# Reading the Interface of a Minibinder for a Bacterial SprT-like Protein

The starting design is a 64-residue minibinder with three helices, and it has no reliably predicted position on its target, a bacterial SprT-like domain-containing protein.

Target sequence: MGNFKRMMETSFLIERIDYLQTARELIRQYGLKSKIKMGRGKDFGEYVPETDTVTIRPSYPNVKEFLMTVLHEIGHALDAKRLGVRKYIKKYTQAGTMAAYDGLDPHDDNKWEEKAERFAKKELSKWM

Starting binder sequence: MKMTKKEIKEEIKKINKEIEEALEKGKSSNEILRLYMDRVKKLPFGSKGSKREVKKIMKEVFDE

Every structure and outcome here comes from computer prediction rather than laboratory measurement. Each step changes the baseline, meaning the best design so far. Residues belong to the binder unless identified as the target's.

## Step 1

What does alanine in place of Lys51, on helix 3, do?

Prediction: The change is expected to be harmless but brings no gain, and is not kept. It removes a long, positively charged side chain. Neither version has a dependable pose, so this says little about what the lysine could do in a settled interface.

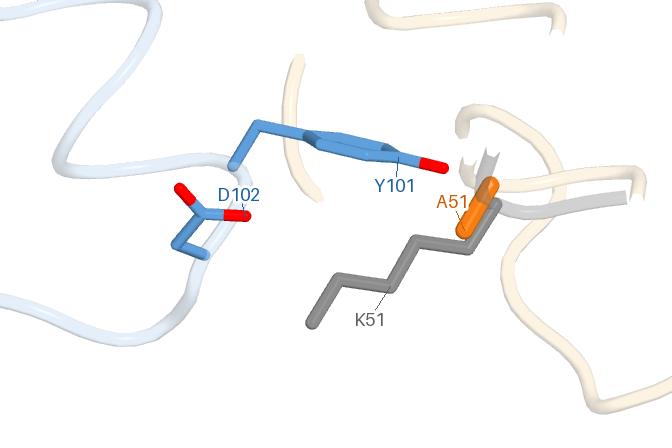
Alanine in place of Lys51 near target Tyr101 and Asp102, with the old side chain gray, the new one orange and target residues blue. Throughout, dashed lines are the polar contacts of just the one model drawn; the text follows the consensus of the predictions, so the two can differ.

## Step 2

How does alanine in place of Val40, on helix 2, fare?

Prediction: The calculation is indifferent, and valine stays. Alanine suits helices but offers less nonpolar surface. The binder's placement remains uncertain, leaving no contacts to compare.

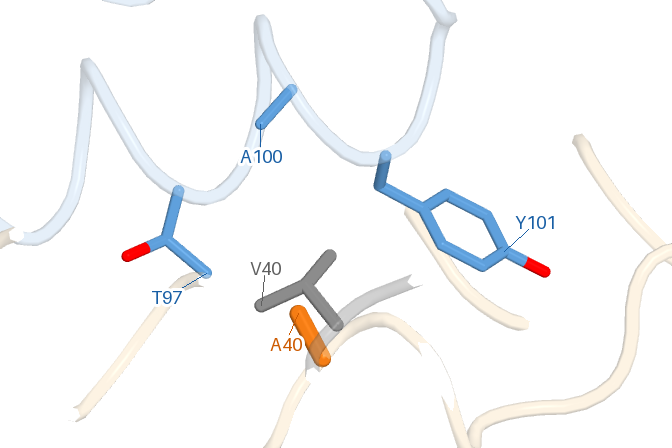
Alanine in place of Val40, with target Thr97, Ala100 and Tyr101.

## Step 3

What follows from phenylalanine in place of Asn30, on helix 2, together with glutamate in place of Lys55, on helix 3?

Prediction: The pair is predicted to be harmful and is dropped. One change swaps a polar amide for an aromatic ring, and the other reverses a charge. Their effects cannot be separated, and no reliable pose explains the loss.

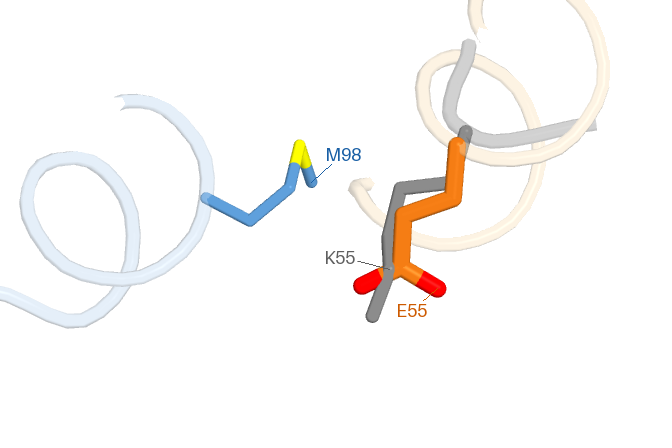
Glutamate in place of Lys55, with target Met98 and the old binder laid onto the new pose.

## Step 4

What about tryptophan in place of Lys55 alone?

Prediction: Predicted binding is weaker, so lysine stays. Both replacements tried at this helix 3 position remove a positive charge, which may matter. With the binder still unplaced, that is only an inference.

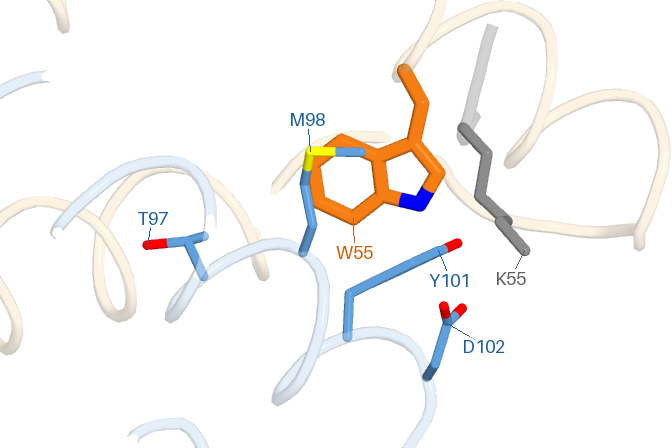
Tryptophan in place of Lys55, with target Thr97, Met98, Tyr101 and Asp102.

## Step 5

What is the effect of alanine in place of Val54, on helix 3?

Prediction: The calculation disfavors it, and valine is retained. The smaller side chain might pack less well within the binder or against the target, but neither model is certain enough to tell.

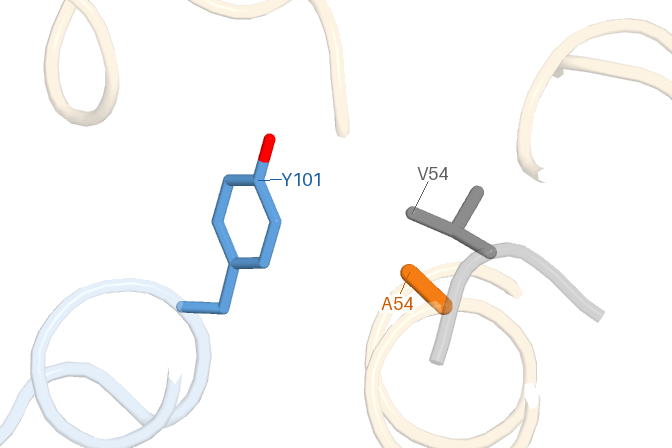
Alanine in place of Val54, with target Tyr101.

## Step 6

How does leucine in place of Phe62, near the end of helix 3, compare?

Prediction: This change is predicted to be harmful and is set aside. Leucine is still hydrophobic, so the ring's size or flat shape may count, although no trustworthy contacts confirm this.

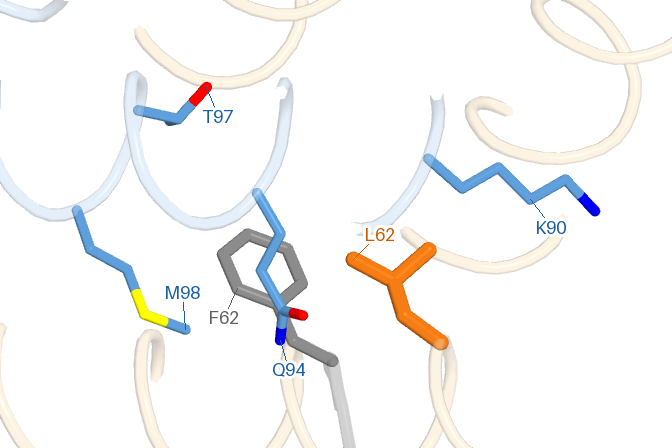
Leucine in place of Phe62, with target Lys90, Gln94, Thr97 and Met98.

## Step 7

What happens with methionine in place of Asn30, on helix 2?

Prediction: The computed outcome is about the same, and asparagine stays. A flexible, nonpolar side chain is tolerated here, but it does not settle the binder on the target.

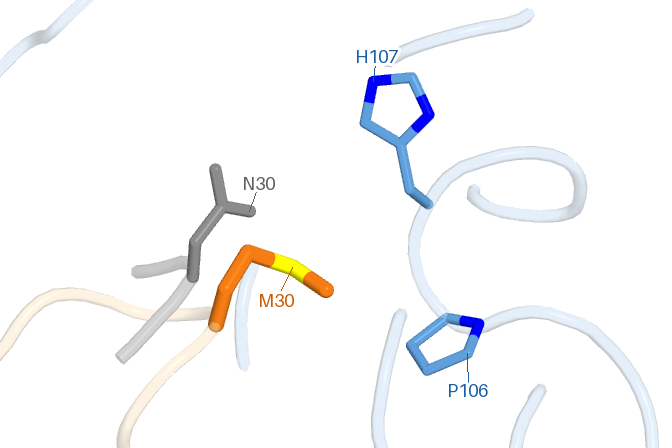
Methionine in place of Asn30, with target Pro106 and His107.

## Step 8

What does histidine in place of Ser29, on helix 2, do?

Prediction: It is predicted to be neutral and is not adopted. Histidine is bulkier than serine, though both can form hydrogen bonds. The pose is unresolved with either.

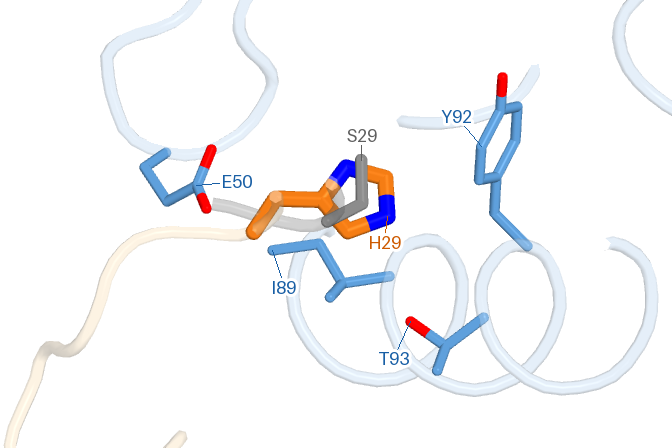
Histidine in place of Ser29, with target Glu50, Ile89, Tyr92 and Thr93.

## Step 9

How does tyrosine in place of Glu24, on helix 1, fare?

Prediction: The calculation has no real preference, so the starting design remains the baseline. Trading a negative charge for an aromatic ring leaves the binder without a definite placement.

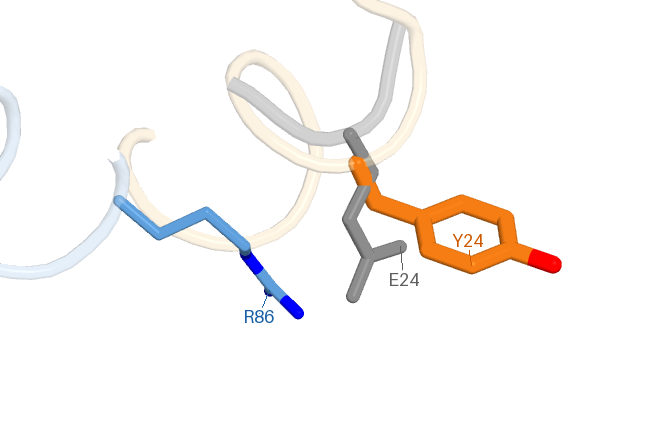
Tyrosine in place of Glu24, with target Arg86.

## Step 10

What comes of aspartate in place of Glu20, on helix 1, together with arginine in place of Lys41, on helix 2?

Prediction: The pair is predicted to be helpful, and both changes enter the baseline. The binder now has a defined pose. Asp20 rests against target Lys90 and forms a salt bridge with it, while Arg41 makes no consistent contact with the target.

Both changes preserve charge. Aspartate's shorter side chain may hold its carboxylate in a useful spot, but arginine could act indirectly, so neither can be credited alone.

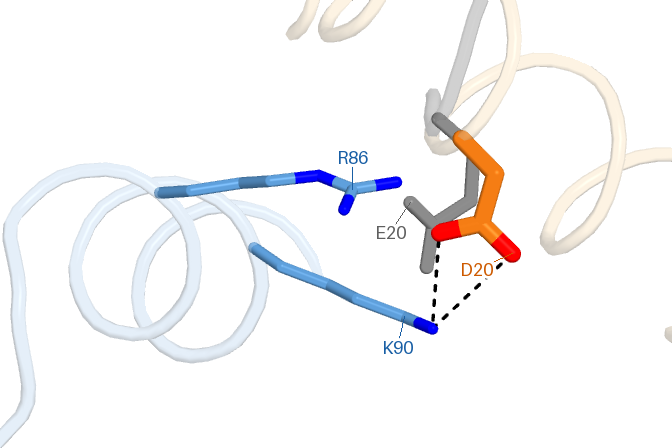
Aspartate in place of Glu20, with target Arg86 and Lys90.

## Step 11

What about tyrosine in place of Leu43, in the loop between helices 2 and 3?

Prediction: The change is expected to be harmless, without earning a place in the baseline. Leucine lies against target Tyr101, whereas tyrosine finds no lasting partner on the target. This particular contact therefore seems dispensable.

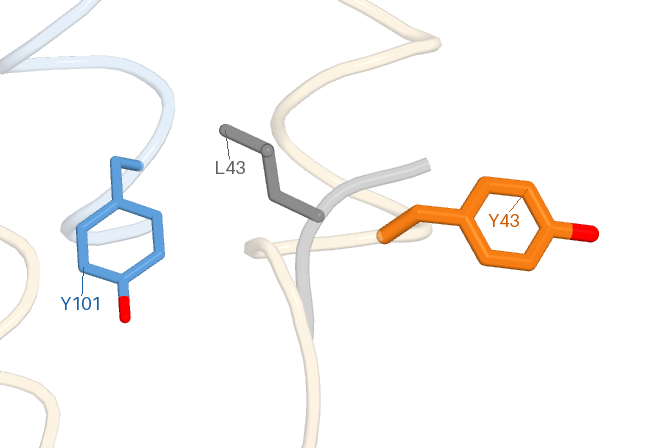
Tyrosine in place of Leu43, with target Tyr101.

## Step 12

What is the effect of arginine in place of Asp63, at the end of helix 3?

Prediction: Predicted binding hardly moves, and aspartate stays. Asp63 only grazes target Lys91, and arginine has no stable contact. Met37 also loses its packing against target Ala100. Reversing the charge near a lysine might seem costly, but the original contact is probably too marginal to matter.

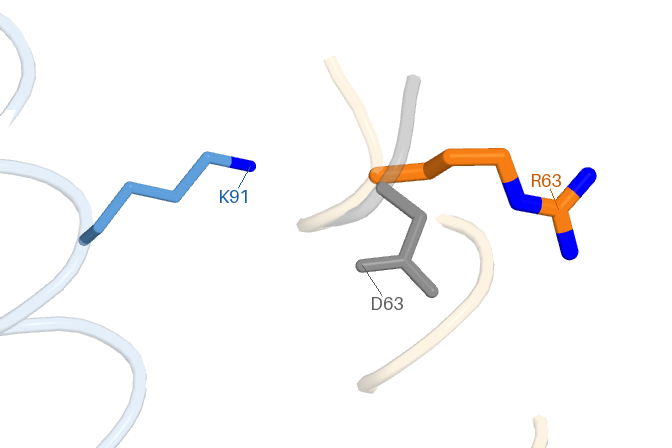
Arginine in place of Asp63, with target Lys91.

## Step 13

How does aspartate in place of Glu24, on helix 1, compare?

Prediction: The calculation favors it, and it is carried forward. Both acids form a salt bridge with target Arg86, but now Asp20 forms one with that arginine too. The shorter side chain may let the neighboring acids share its positive charge. Tyrosine made no difference here in step 9, but that binder had no settled pose.

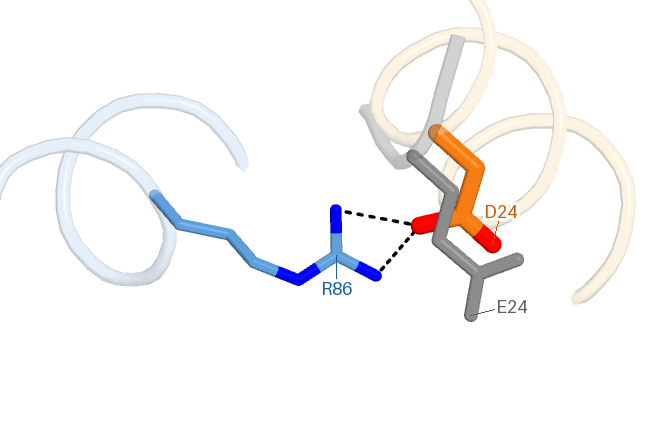
Aspartate in place of Glu24, with target Arg86.

## Step 14

What happens with phenylalanine in place of Met58, on helix 3?

Prediction: Predicted binding is much stronger, and this design becomes the baseline. Methionine contacts target Met98 and Tyr101, and phenylalanine keeps both while also reaching target Thr97. A broad, rigid ring plausibly fits this largely nonpolar patch better than a flexible chain.

Helix 2 adjusts as well. Ser29 gives up a backbone hydrogen bond with target Glu50 and gains a hydrogen bond to target Thr93. Leu33 now sits against target Thr97, to which Tyr36 gains a hydrogen bond.

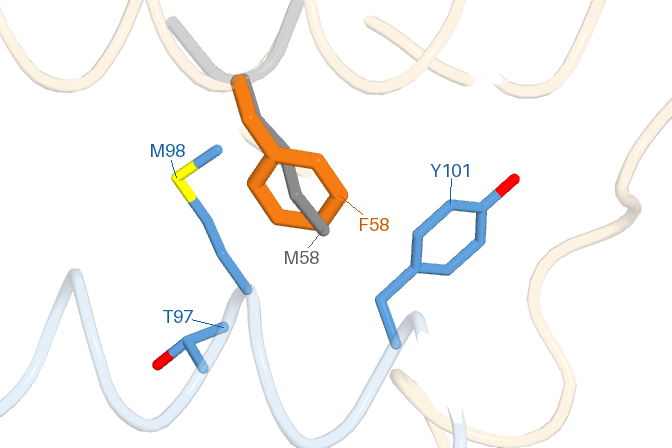
Phenylalanine in place of Met58, with target Thr97, Met98 and Tyr101.

## Step 15

What does serine in place of Met37, on helix 2, do?

Prediction: It is predicted to be harmless but no better, so methionine remains. Both side chains touch target Pro106. Ser29 shifts from target Thr93 to hydrogen bonds with target Glu50 and packing against target Ile89. The Leu33 packing and Tyr36 hydrogen bond with target Thr97 disappear.

Helix 2 thus appears to have interchangeable contacts, which suggests that the gain in step 14 owes more to the phenylalanine's own packing.

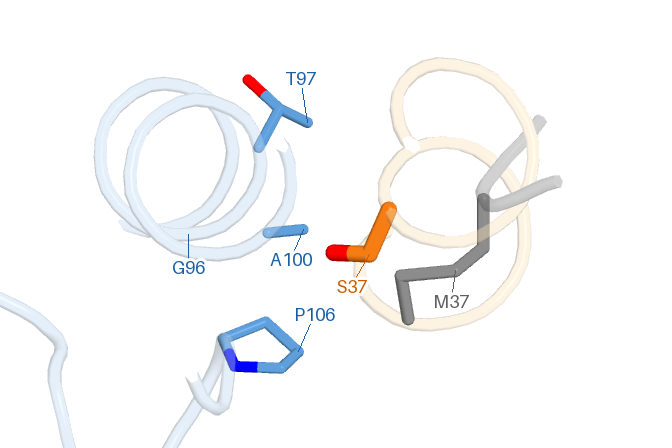
Serine in place of Met37, with target Gly96, Thr97, Ala100 and Pro106.

## Step 16

How does glutamine in place of Lys51, on helix 3, fare?

Prediction: The calculation strongly disfavors it, and lysine is kept. Lys51 lies along target Asp102 and forms a salt bridge with it. Uncharged glutamine leans on target Tyr101 instead. Ser29 also loses its hydrogen bond to target Thr93, and Leu33 its contact with target Thr97.

The missing charge pair is the likely cause. Alanine was tolerated in step 1, presumably because there was not yet a stable interface to disrupt.

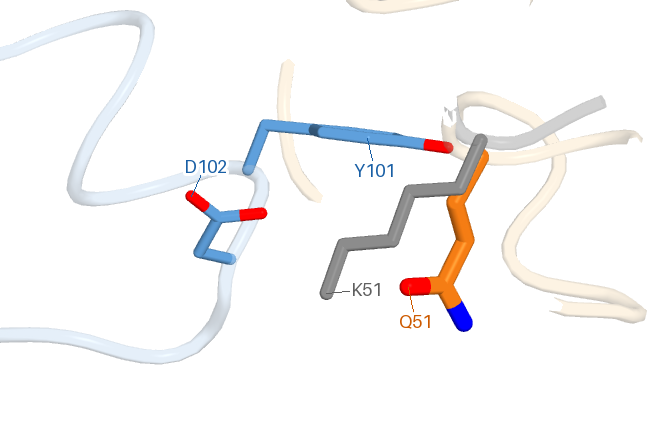
Glutamine in place of Lys51, with target Tyr101 and Asp102.

## Step 17

What follows from valine in place of Ile32, on helix 2, combined with glutamine in place of Lys51?

Prediction: The combination is predicted to be very harmful and is discarded. In the baseline, Ile32 presses against target Thr93 and Lys51 pairs with target Asp102. With both changed, the binder no longer has a reliable pose. Glutamine alone already causes a large loss, so the smaller valine's share is unclear.

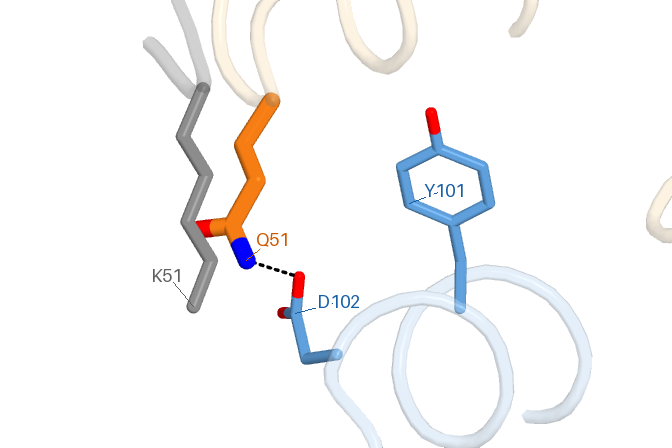
Glutamine in place of Lys51 in the doubly changed binder, with target Tyr101 and Asp102.

## Step 18

What is the effect of isoleucine in place of Leu23, on helix 1?

Prediction: Predicted binding is much weaker, and leucine stays. Both isomers contact target Arg86, Ile89 and Lys90, so the partners alone do not explain the drop. Elsewhere, Asp20 loses its backbone hydrogen bond with target Arg86, Ser29 trades its bond to target Thr93 for a backbone bond with target Glu50, and Leu33 leaves target Thr97.

Isoleucine branches closer to the backbone, which may disturb how helix 1 seats against the target.

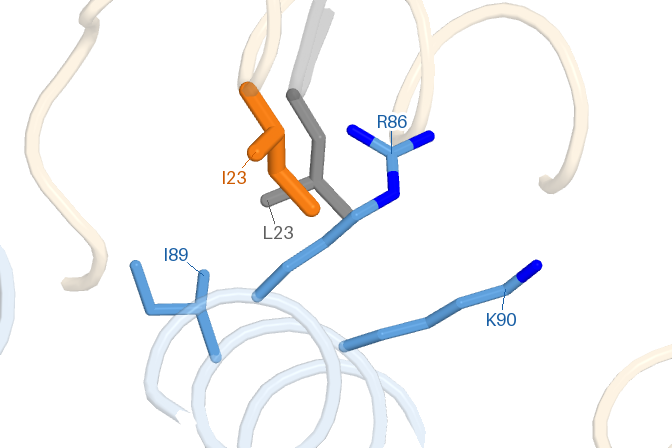
Isoleucine in place of Leu23, with target Arg86, Ile89 and Lys90.

## The final design

The best design is the one from step 14, carrying Asp20, Asp24, Arg41 and Phe58. The calculation favors it far above the start and places it on the target with confidence.

Final binder sequence: MKMTKKEIKEEIKKINKEIDEALDKGKSSNEILRLYMDRVRKLPFGSKGSKREVKKIFKEVFDE

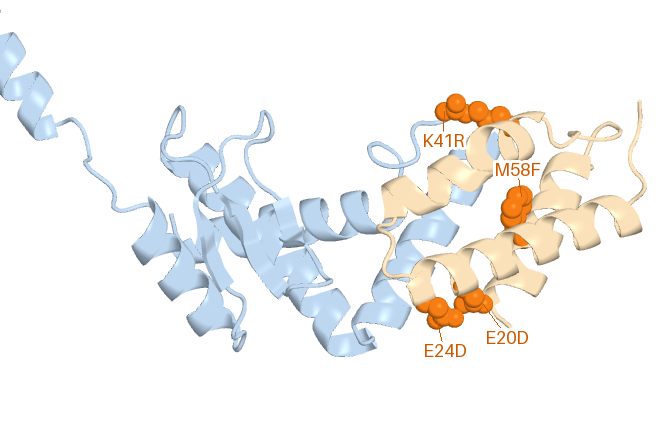
The whole final complex, with the target pale blue, the binder pale orange and side chains that differ from the start as orange spheres.

## What this target wants from a binder

The predictions favor a nonpolar center with complementary charges on either side, laid along the target's helical surface from Arg86 to Asp102.

At the center, they favor an aromatic ring at position 58, covering target Thr97, Met98 and Tyr101. In the final model, Phe62 adds packing on target Gln94, Thr97 and Met98, and Val54 on target Tyr101. Shrinking either was disfavored, though only before a pose emerged.

On one side, short acidic side chains at positions 20 and 24 suit target Arg86 and Lys90, with the evidence clearest for Asp24. Leucine fits between them at position 23. On the other side, Lys51 and Lys55 supply positive charge for target Asp102.

The predictions argue most strongly against removing the charge at position 51 and against beta-branched isoleucine at position 23. Replacing Lys55 also looks unwise. Positions 37, 43 and 63 tolerate the changes tried, but gain nothing from them.